# A helical minibinder against a rat cubilin CUB domain

The starting design is an 86-residue minibinder that lays its first and third helices across the strands and adjoining loops of a CUB domain from rat cubilin. All structures and binding effects described here are computed predictions, and none has been measured.

Target sequence: CGGNYTDTDGELLLPPLSGPFSHSRQCVYLITQAQGEQIVINFTHVELESQMGCSHTYIEVGDHDSLLRKICGNETLFPIRSVSNKVWIRLRIDALVQKASFRADYQVA

Starting binder sequence: SLEDIEAARELLEELKALVAQAEAEAEPDDEPIGFDEEDLEELEEEVENATDENAEEVDRKVLFAYFYVNVKLIEREQRRAARAAQ

A model of the two together, with the target as the first chain:
């Protein structure tokens, strides 16, 4: 899970995972584009099911040093526009997660 | 929160491994990463001294350092590929 993405558009996909794991996990996805570009990210599917709720299993989307969005559970999904040409997405999954999957498309705006 | 400190500790361990690998794989023609063991020690101290009041800030610092090093490693690989193509 995780990775570095430099194409002008692409797909981020976490195939369904089911626990238990020996410990919690984090996955980091980095999207880097040419200087001066902005990135639009559209989560088309998010499924995060954990008995511990949103405190240990969630997705964060950020731009340089700013948090743009925190996603967990069954939240309504909206397009996210970055300020800069670099976006990070952090997925955190607790060891007892029952389901974790997501799909997102990104493109240069 | 205490969950933010836990996340920071987990990512700090990954960052330590990443920096160690980056240093071990460094070649003479590579640009410096700009983040070394002294920077790690400072960050580790901040994580160890973190409280509920600054936990989110500390977690963000670790995340941004991890992001920074990964970006530098992506740039290293791109420059290596460009040199190999010539």
């Amino acid at each position: 899970c995780g990775g570095n993405y430099t194409d002008t558009d692409g797909e981020l996909l976490l195939p369904p995972l089911s626990g238990p794991f020996s410990h919690s996990r984090q996955c980091v996805y980095l999207i880097t584009q040419a200087q001066g570009e902005q990135i639009v990210i559209n989560f088309t599917h998010v499924e995060l099911e954990s008995q511990m709720g949103c405190s240990h299993t969630y997705i964060e989307v950020g731009d340089h040093d700013s948090l743009l969005r925190k996603i967990c559970g069954n939240e309504t999904l909206f397009p996210i526009r970055s300020v800069s040409n670099k976006v990070w997405i952090r997925l955190r999954i607790d060891a007892l997660v029952q389901k974790a999957s997501f799909r997102a498309d990104y493109q240069v705006a | 929160s205490l969950e933010d400190i836990e996340a920071a500790r987990e990512l700090l361990e990954e960052l330590k491994a990443l920096v160690a690998q980056a240093e071990a794989e460094a070649e003479p023609d590579d640009e410096p990463i700009g983040f070394d063991e002294e920077d790690l020690e400072e960050l580790e101290e901040e994580v160890e001294n973190a409280t509920d009041e600054n936990a989110e800030e500390v977690d963000r610092k670790v995340l941004f350092a991890y992001f920074y090093v990964n970006v530098k490693l992506i740039e290293r690989e791109q420059r290596r590929a460009a040199r190999a193509a010539q």

On binder helix 1, Glu6 and Glu10 form salt bridges with target Arg92, and the Ala7 backbone hydrogen-bonds to target Gln26. On helix 3, Asp59 pairs with target Arg90 and Arg60 with target Glu60. Binder Leu63, Phe64 and Phe67 gather around target Trp88, while Tyr66, Asn70 and Ile74 meet target Val28, Leu30 and Asn4, respectively.

Each variant is compared with the incumbent, the best design up to that point. Residues belong to the binder unless assigned to the target.

## 1. Phe67→Glu

Phe67→Glu, on helix 3, is expected to help. The phenylalanine lies against target Leu30, Lys86 and Trp88, and glutamate gives up only the tryptophan. An acid plausibly suits the neighboring lysine, although no salt bridge is modelled. Elsewhere, Arg60 reaches target Trp88, Tyr66 meets target Leu30, and Asn70 hydrogen-bonds to target Asn4. This variant becomes the incumbent.

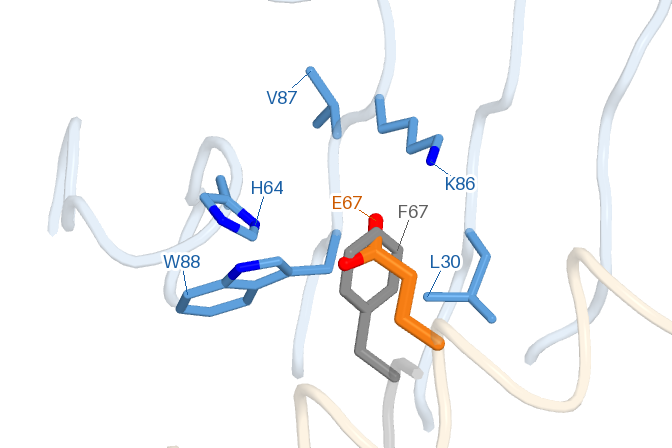
Phe67→Glu beside target Leu30, Lys86 and Trp88, with the old side chain gray, the new one orange and target residues blue. These views use one predicted model apiece and draw its polar contacts as dashes; the text goes by what most predictions agree on, which may be fewer bonds.

## 2. Glu10→His and Asn70→Gln

Together, Glu10→His and Asn70→Gln are expected to hurt badly. In the incumbent, Glu10 bonds with target Gln26 and Arg92, and Asn70 with target Asn4. The variant cannot be placed reliably and is dropped. Losing the acid or lengthening the amide could each disturb these pairings, but their effects cannot be separated.

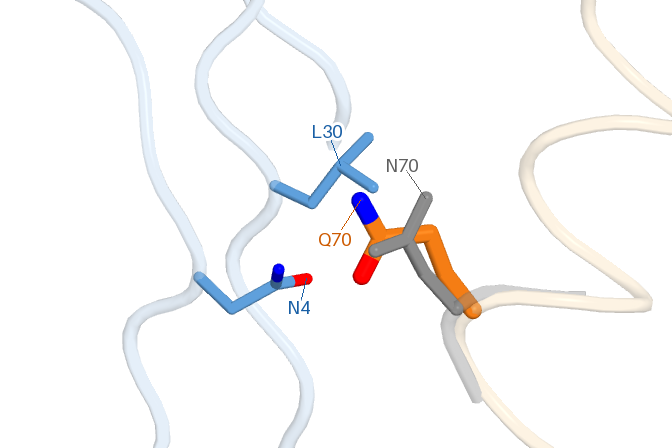
Asn70→Gln near target Asn4 and Leu30, with the variant laid onto the earlier pose.

## 3. Glu67→Trp

Glu67→Trp is expected to hurt. The indole keeps contact with target Lys86 and trades target Leu30 for His64 and Trp88. Leu63 gains target Arg90, but Arg60, Tyr66 and Asn70 lose their packing against target Trp88, Leu30 and Asn4, respectively. The bulky ring may shift the helix at its neighbors' expense. Glu67 stays.

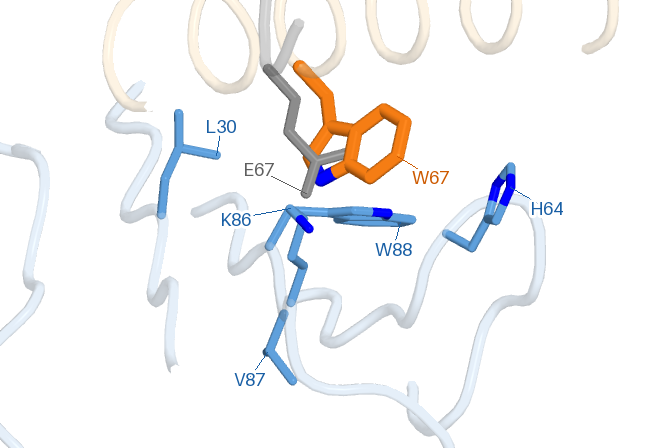
Glu67→Trp among target Leu30, His64, Lys86 and Trp88.

## 4. Leu63→Lys

The helix 3 swap Leu63→Lys is expected to hurt severely. Leucine rests against target Trp88, whereas the lysine variant has no dependable placement. A positive charge probably fits poorly in this nonpolar contact, especially with target Arg90 nearby. The incumbent stands.

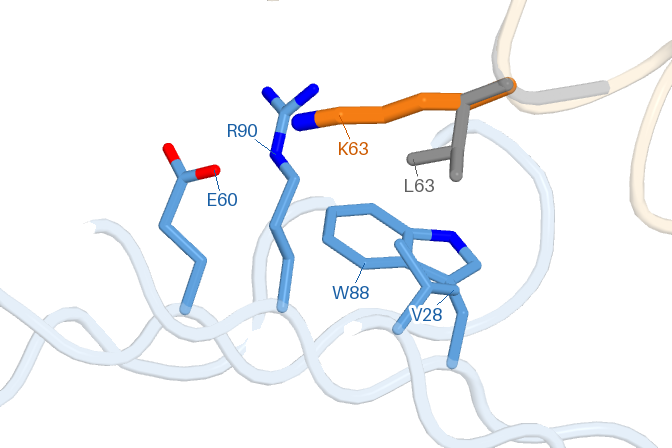
Leu63→Lys overlaid on the earlier pose, near target Val28, Glu60, Trp88 and Arg90.

## 5. Glu3→Ser

At the start of helix 1, Glu3→Ser is expected to help. Glutamate leans on target His56. Serine instead hydrogen-bonds to the backbone of target Ser55 and engages target Arg92 through both its side chain and its backbone. The smaller residue may let the helix end approach more closely. Ser3 is carried forward.

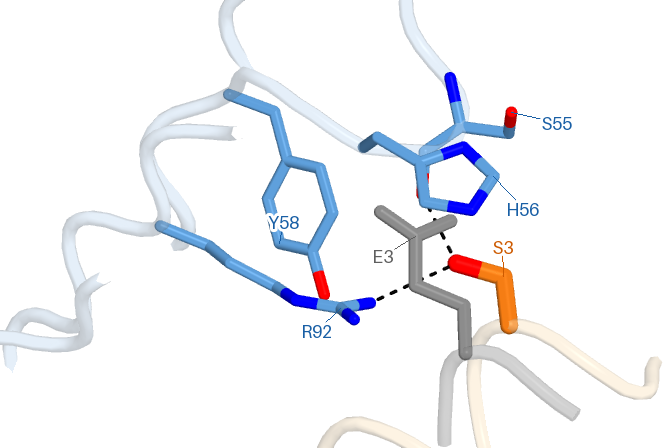
Glu3→Ser with target Ser55, His56, Tyr58 and Arg92.

## 6. Leu40→Val and Leu63→Ile

Combining Leu40→Val with Leu63→Ile is expected to help. Position 40, on helix 2, has no persistent target contact with either side chain. Ile63 lies against target Trp88 and Arg90, as leucine does. Meanwhile, Leu11 gains target Val28 and Phe64 loses target Asp65. Isoleucine's branching may improve the fit, but neither swap can be credited alone. Both are kept.

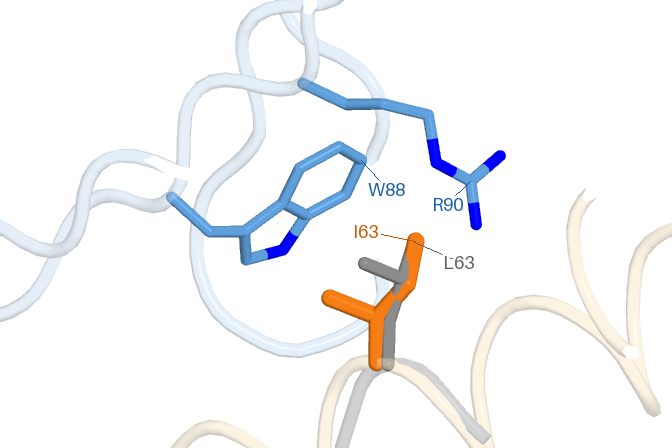
Leu63→Ile beside target Trp88 and Arg90.

## 7. Glu6→Asp and Glu10→Asp

Glu6→Asp and Glu10→Asp, which shorten acids on helix 1, are expected to help. Asp6 gives up its salt bridge and only grazes target Arg92. Asp10 keeps its bridge to that arginine but loses hydrogen bonds to target Ser24 and Gln26. Ser3 also loses its bonds to target Ser55 and Arg92. These losses do not explain the predicted gain. Both aspartates join the incumbent.

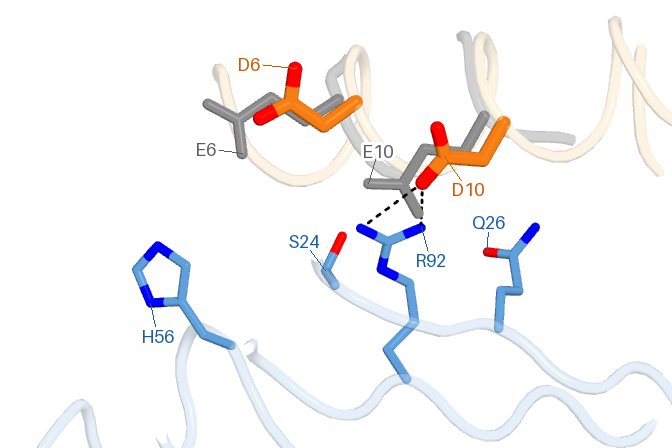
Glu6→Asp and Glu10→Asp near target Ser24, Gln26, His56 and Arg92.

## 8. Glu67→Arg

Reversing a charge with Glu67→Arg is expected to hurt. Arginine still touches target Leu30 and Lys86, and adds hydrogen bonds to target Thr32 and the backbone of target Ile31 and Val87. Elsewhere, Arg60 bonds to the backbone of target Asp65, and target Arg90 exchanges its contact with binder Ile63 for one with binder Ala7. Placing a positive charge beside the lysine may cost more than the new bonds return. Glu67 is retained.

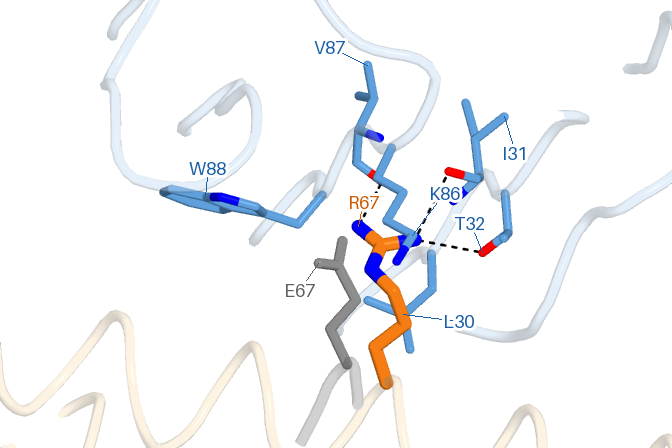
Glu67→Arg among target Leu30, Ile31, Thr32, Lys86 and Val87.

## 9. Ala8→Met

Ala8→Met is expected to hurt greatly. This helix 1 alanine only brushes target Arg90, yet the methionine variant yields no trustworthy complex. There may be too little room for a long side chain, either at the interface or within the binder. Ala8 stays.

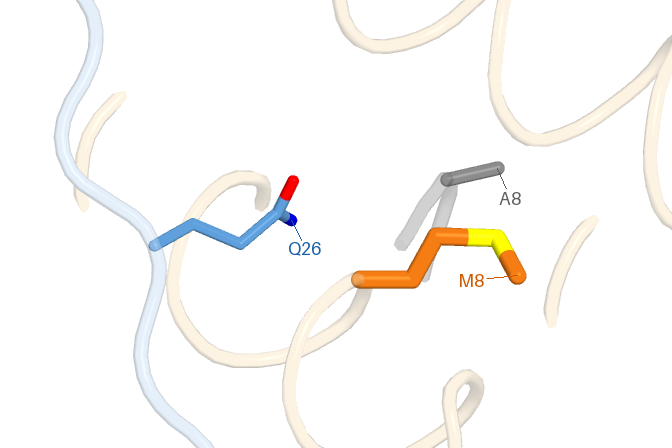
Ala8→Met near target Gln26.

## 10. Ile63→Leu and Phe64→Tyr

The pair Ile63→Leu and Phe64→Tyr is expected to hurt badly. Position 63 keeps target Trp88 but loses target Arg90, and position 64 keeps target His64 but loses target Asp65. Asp4 and Asp59 move away from the like charge of target Glu60, apparently too little relief to offset the thinner packing. Neither swap is isolated, and neither is kept.

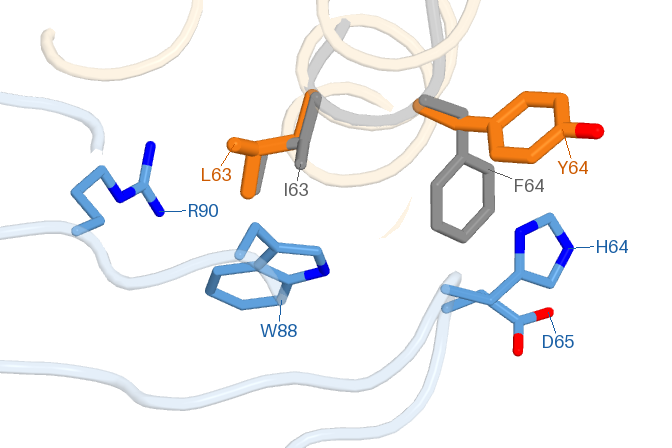
Ile63→Leu and Phe64→Tyr with target His64, Asp65, Trp88 and Arg90.

## 11. Leu11→Asp and Phe64→Tyr

Leu11→Asp with Phe64→Tyr is expected to hurt severely. In the incumbent, Leu11 lightly touches target Gln26, Val28 and Arg90, while Phe64 rests on the target loop at His64 and Asp65. The variant's position is uncertain, and it is set aside. An acid in place of a nonpolar helix 1 residue could be costly, as could the added ring hydroxyl.

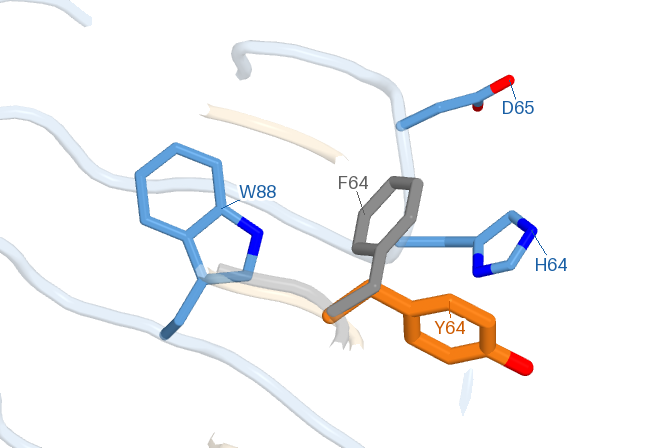
Phe64→Tyr superimposed on the earlier pose, beside target His64, Asp65 and Trp88.

## 12. Asp10→Tyr

On its own, Asp10→Tyr is expected to hurt greatly. Aspartate forms a salt bridge with target Arg92 that a bulky, neutral ring cannot reproduce, and no reliable binding arrangement emerges. This suggests that position 10 needs an acid, which also fits the histidine result in variant 2. Asp10 remains.

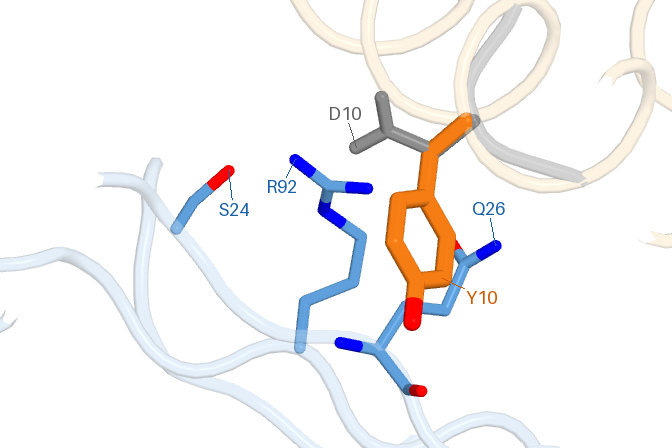
Asp10→Tyr laid onto the earlier pose, near target Ser24, Gln26 and Arg92.

## 13. Ile63→Leu and Val71→Ser

Made together on helix 3, Ile63→Leu and Val71→Ser are expected to hurt badly. Leu63 retains target Trp88 and Arg90. Val71 only skims target Thr32 and Lys86, whereas serine hydrogen-bonds to that lysine. Ser3 regains its bond to target Ser55, but Ala7 loses its bond to target Gln26 and Glu67 leaves target Leu30. These mixed changes do not explain so large a predicted loss. The incumbent holds.

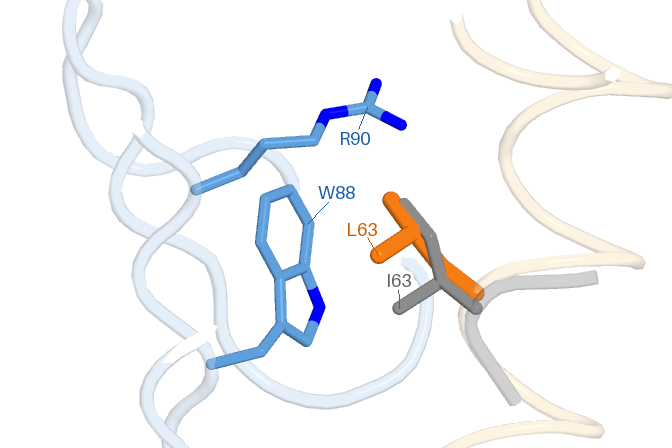
Ile63→Leu against target Trp88 and Arg90.

## 14. Asp10→Glu and Glu67→Phe

Restoring starting residues through Asp10→Glu and Glu67→Phe is expected to hurt. Glu10 keeps the bridge to target Arg92 and recovers hydrogen bonds to target Ser24 and Gln26. Phe67 spreads beyond target Leu30 and Lys86 onto target Asp63, His64, Val87 and Trp88. Ser3 also gains contacts, while Arg60 loses target Trp88. Removing the acid beside the lysine may outweigh the broader interface, in line with variant 1, though Glu10 could contribute. Neither swap is kept.

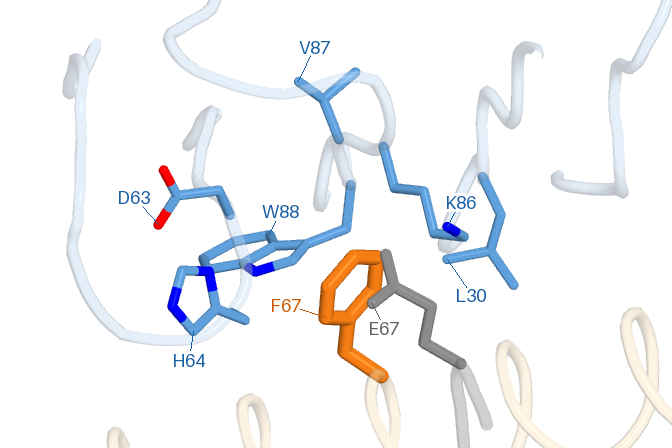
Glu67→Phe among target Leu30, Asp63, His64, Lys86, Val87 and Trp88.

## 15. Asn70→Leu and Ile74→Tyr

Asn70→Leu and Ile74→Tyr are expected to hurt severely. In the incumbent, Asn70 hydrogen-bonds to target Asn4 and touches target Leu30, while Ile74 sits against target Asn4 and Thr6. The variant cannot be positioned with confidence and is dropped. Leucine's side chain cannot form that hydrogen bond, and tyrosine may be too large, so either could be responsible.

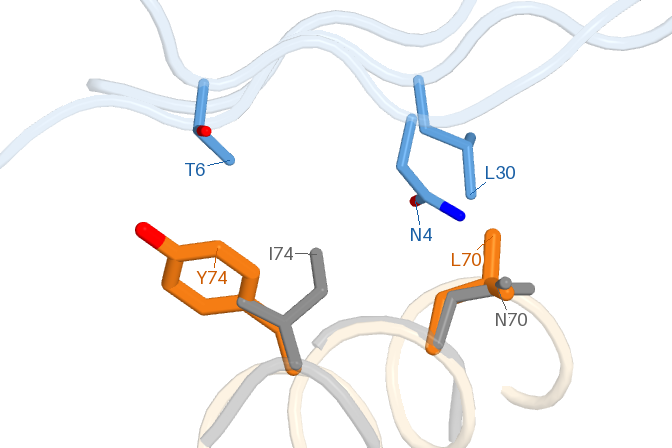
Asn70→Leu and Ile74→Tyr overlaid on the earlier pose, with target Asn4, Thr6 and Leu30.

## 16. Leu11→Phe and Asp59→Glu

Enlarging side chains with Leu11→Phe and Asp59→Glu is expected to hurt greatly. Leu11 lies just within reach of target Gln26, Val28 and Arg90, and Asp59 bridges to that same arginine, close to target Glu60. Crowding around the arginine is plausible, but there is no dependable model of the complex to check. The incumbent is unchanged.

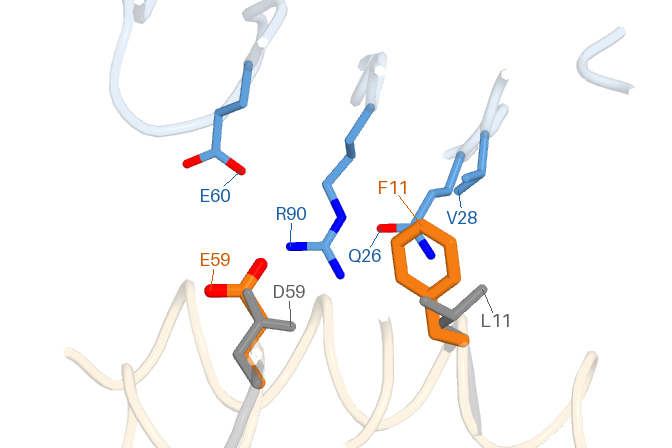
Leu11→Phe and Asp59→Glu placed on the earlier pose, near target Gln26, Val28, Glu60 and Arg90.

## 17. Ile74→Tyr

Ile74→Tyr alone is expected to hurt badly. Isoleucine contacts target Asn4 and Thr6, while tyrosine keeps only the threonine. Arg60 also moves away from target Arg90. The large ring seems a poor fit at this end of the site, and could account for variant 15 without any contribution from Leu70. Ile74 stays.

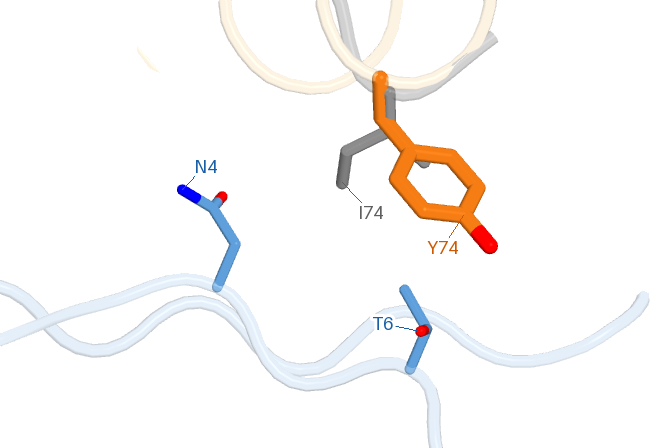
Ile74→Tyr beside target Asn4 and Thr6.

## 18. Ile74→Leu

Ile74→Leu is expected to make little difference. Leucine keeps target Asn4 and loses target Thr6. Set beside the tyrosine result, this suggests that a moderately sized aliphatic side chain, or contact with the asparagine, matters more than reaching the threonine. The incumbent keeps Ile74.

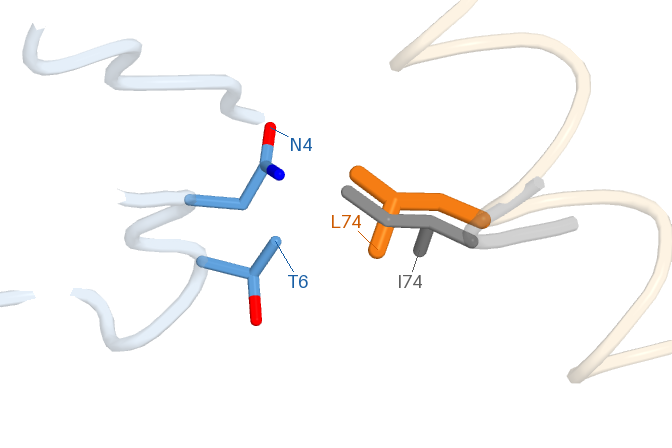
Ile74→Leu beside target Asn4 and Thr6.

## 19. Arg60→Tyr

On helix 3, Arg60→Tyr is expected to hurt severely. Arginine lies against target Asp65 and Trp88 despite the like charge of target Arg90 nearby. With tyrosine, no convincing placement is found. A flexible, positive side chain may suit this partly acidic surface better than a rigid, neutral ring. Arg60 is retained.

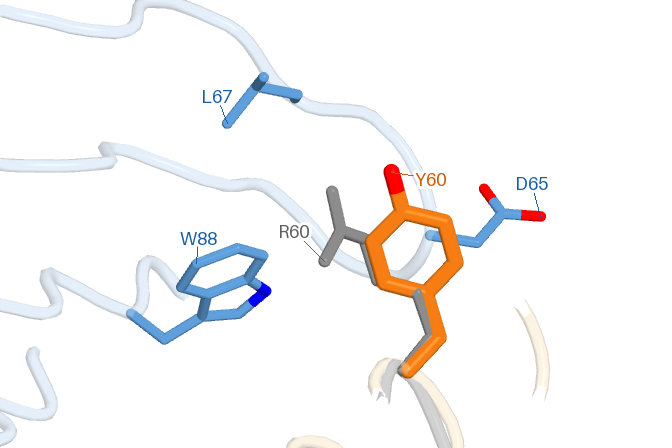
Arg60→Tyr superimposed on the earlier pose, near target Asp65, Leu67 and Trp88.

## The best design and what the target favors

The best design is variant 7, which is predicted to bind far better than the start. It carries Glu3→Ser, Glu6→Asp, Glu10→Asp, Leu40→Val, Leu63→Ile and Phe67→Glu, and its interface is modelled with confidence.

Final binder sequence: SLSDIDAARDLLEELKALVAQAEAEAEPDDEPIGFDEEDVEELEEEVENATDENAEEVDRKVIFAYEYVNVKLIEREQRRAARAAQ

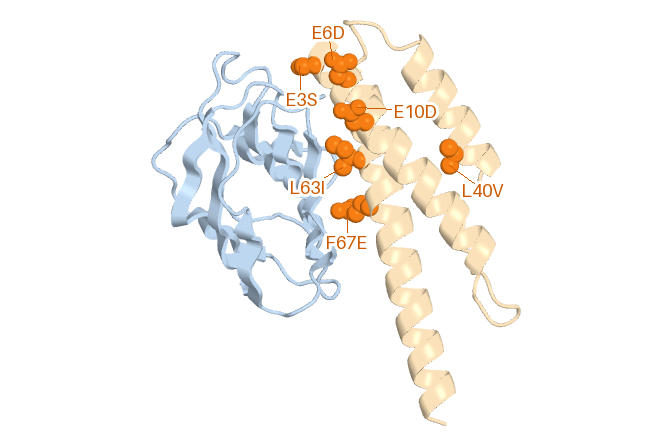
The whole final complex, with the target pale blue, the binder pale orange and side chains that differ from the start as orange spheres.

On helix 1, the predictions favor compact side chains and an acid at position 10 facing target Arg92. Serine is preferred to glutamate at position 3, and aspartates at 6 and 10 are preferred as a pair. Ala7 supplies a backbone hydrogen bond to target Gln26, and position 8 is best left small.

On helix 3, they favor nonpolar packing flanked by charge. Ile63 covers target Trp88 and Arg90, Asp59 pairs with that arginine, and Arg60 and Phe64 meet the target loop around Asp65. Tyr66 covers target Val28 and Leu30. Beside target Lys86, position 67 does better with glutamate than with phenylalanine, tryptophan or arginine. Asn70 hydrogen-bonds to target Asn4, with isoleucine or leucine alongside at position 74.

The predictions argue against lysine at 63, methionine at 8, and tyrosine at 10, 60 or 74. Swaps at 11, 59, 64, 70 and 71 fare poorly but appear only in pairs, so those cautions are less certain. Extra contacts alone are a poor guide on this surface, where the predictions appear to reward suitable charge and size more than a larger footprint.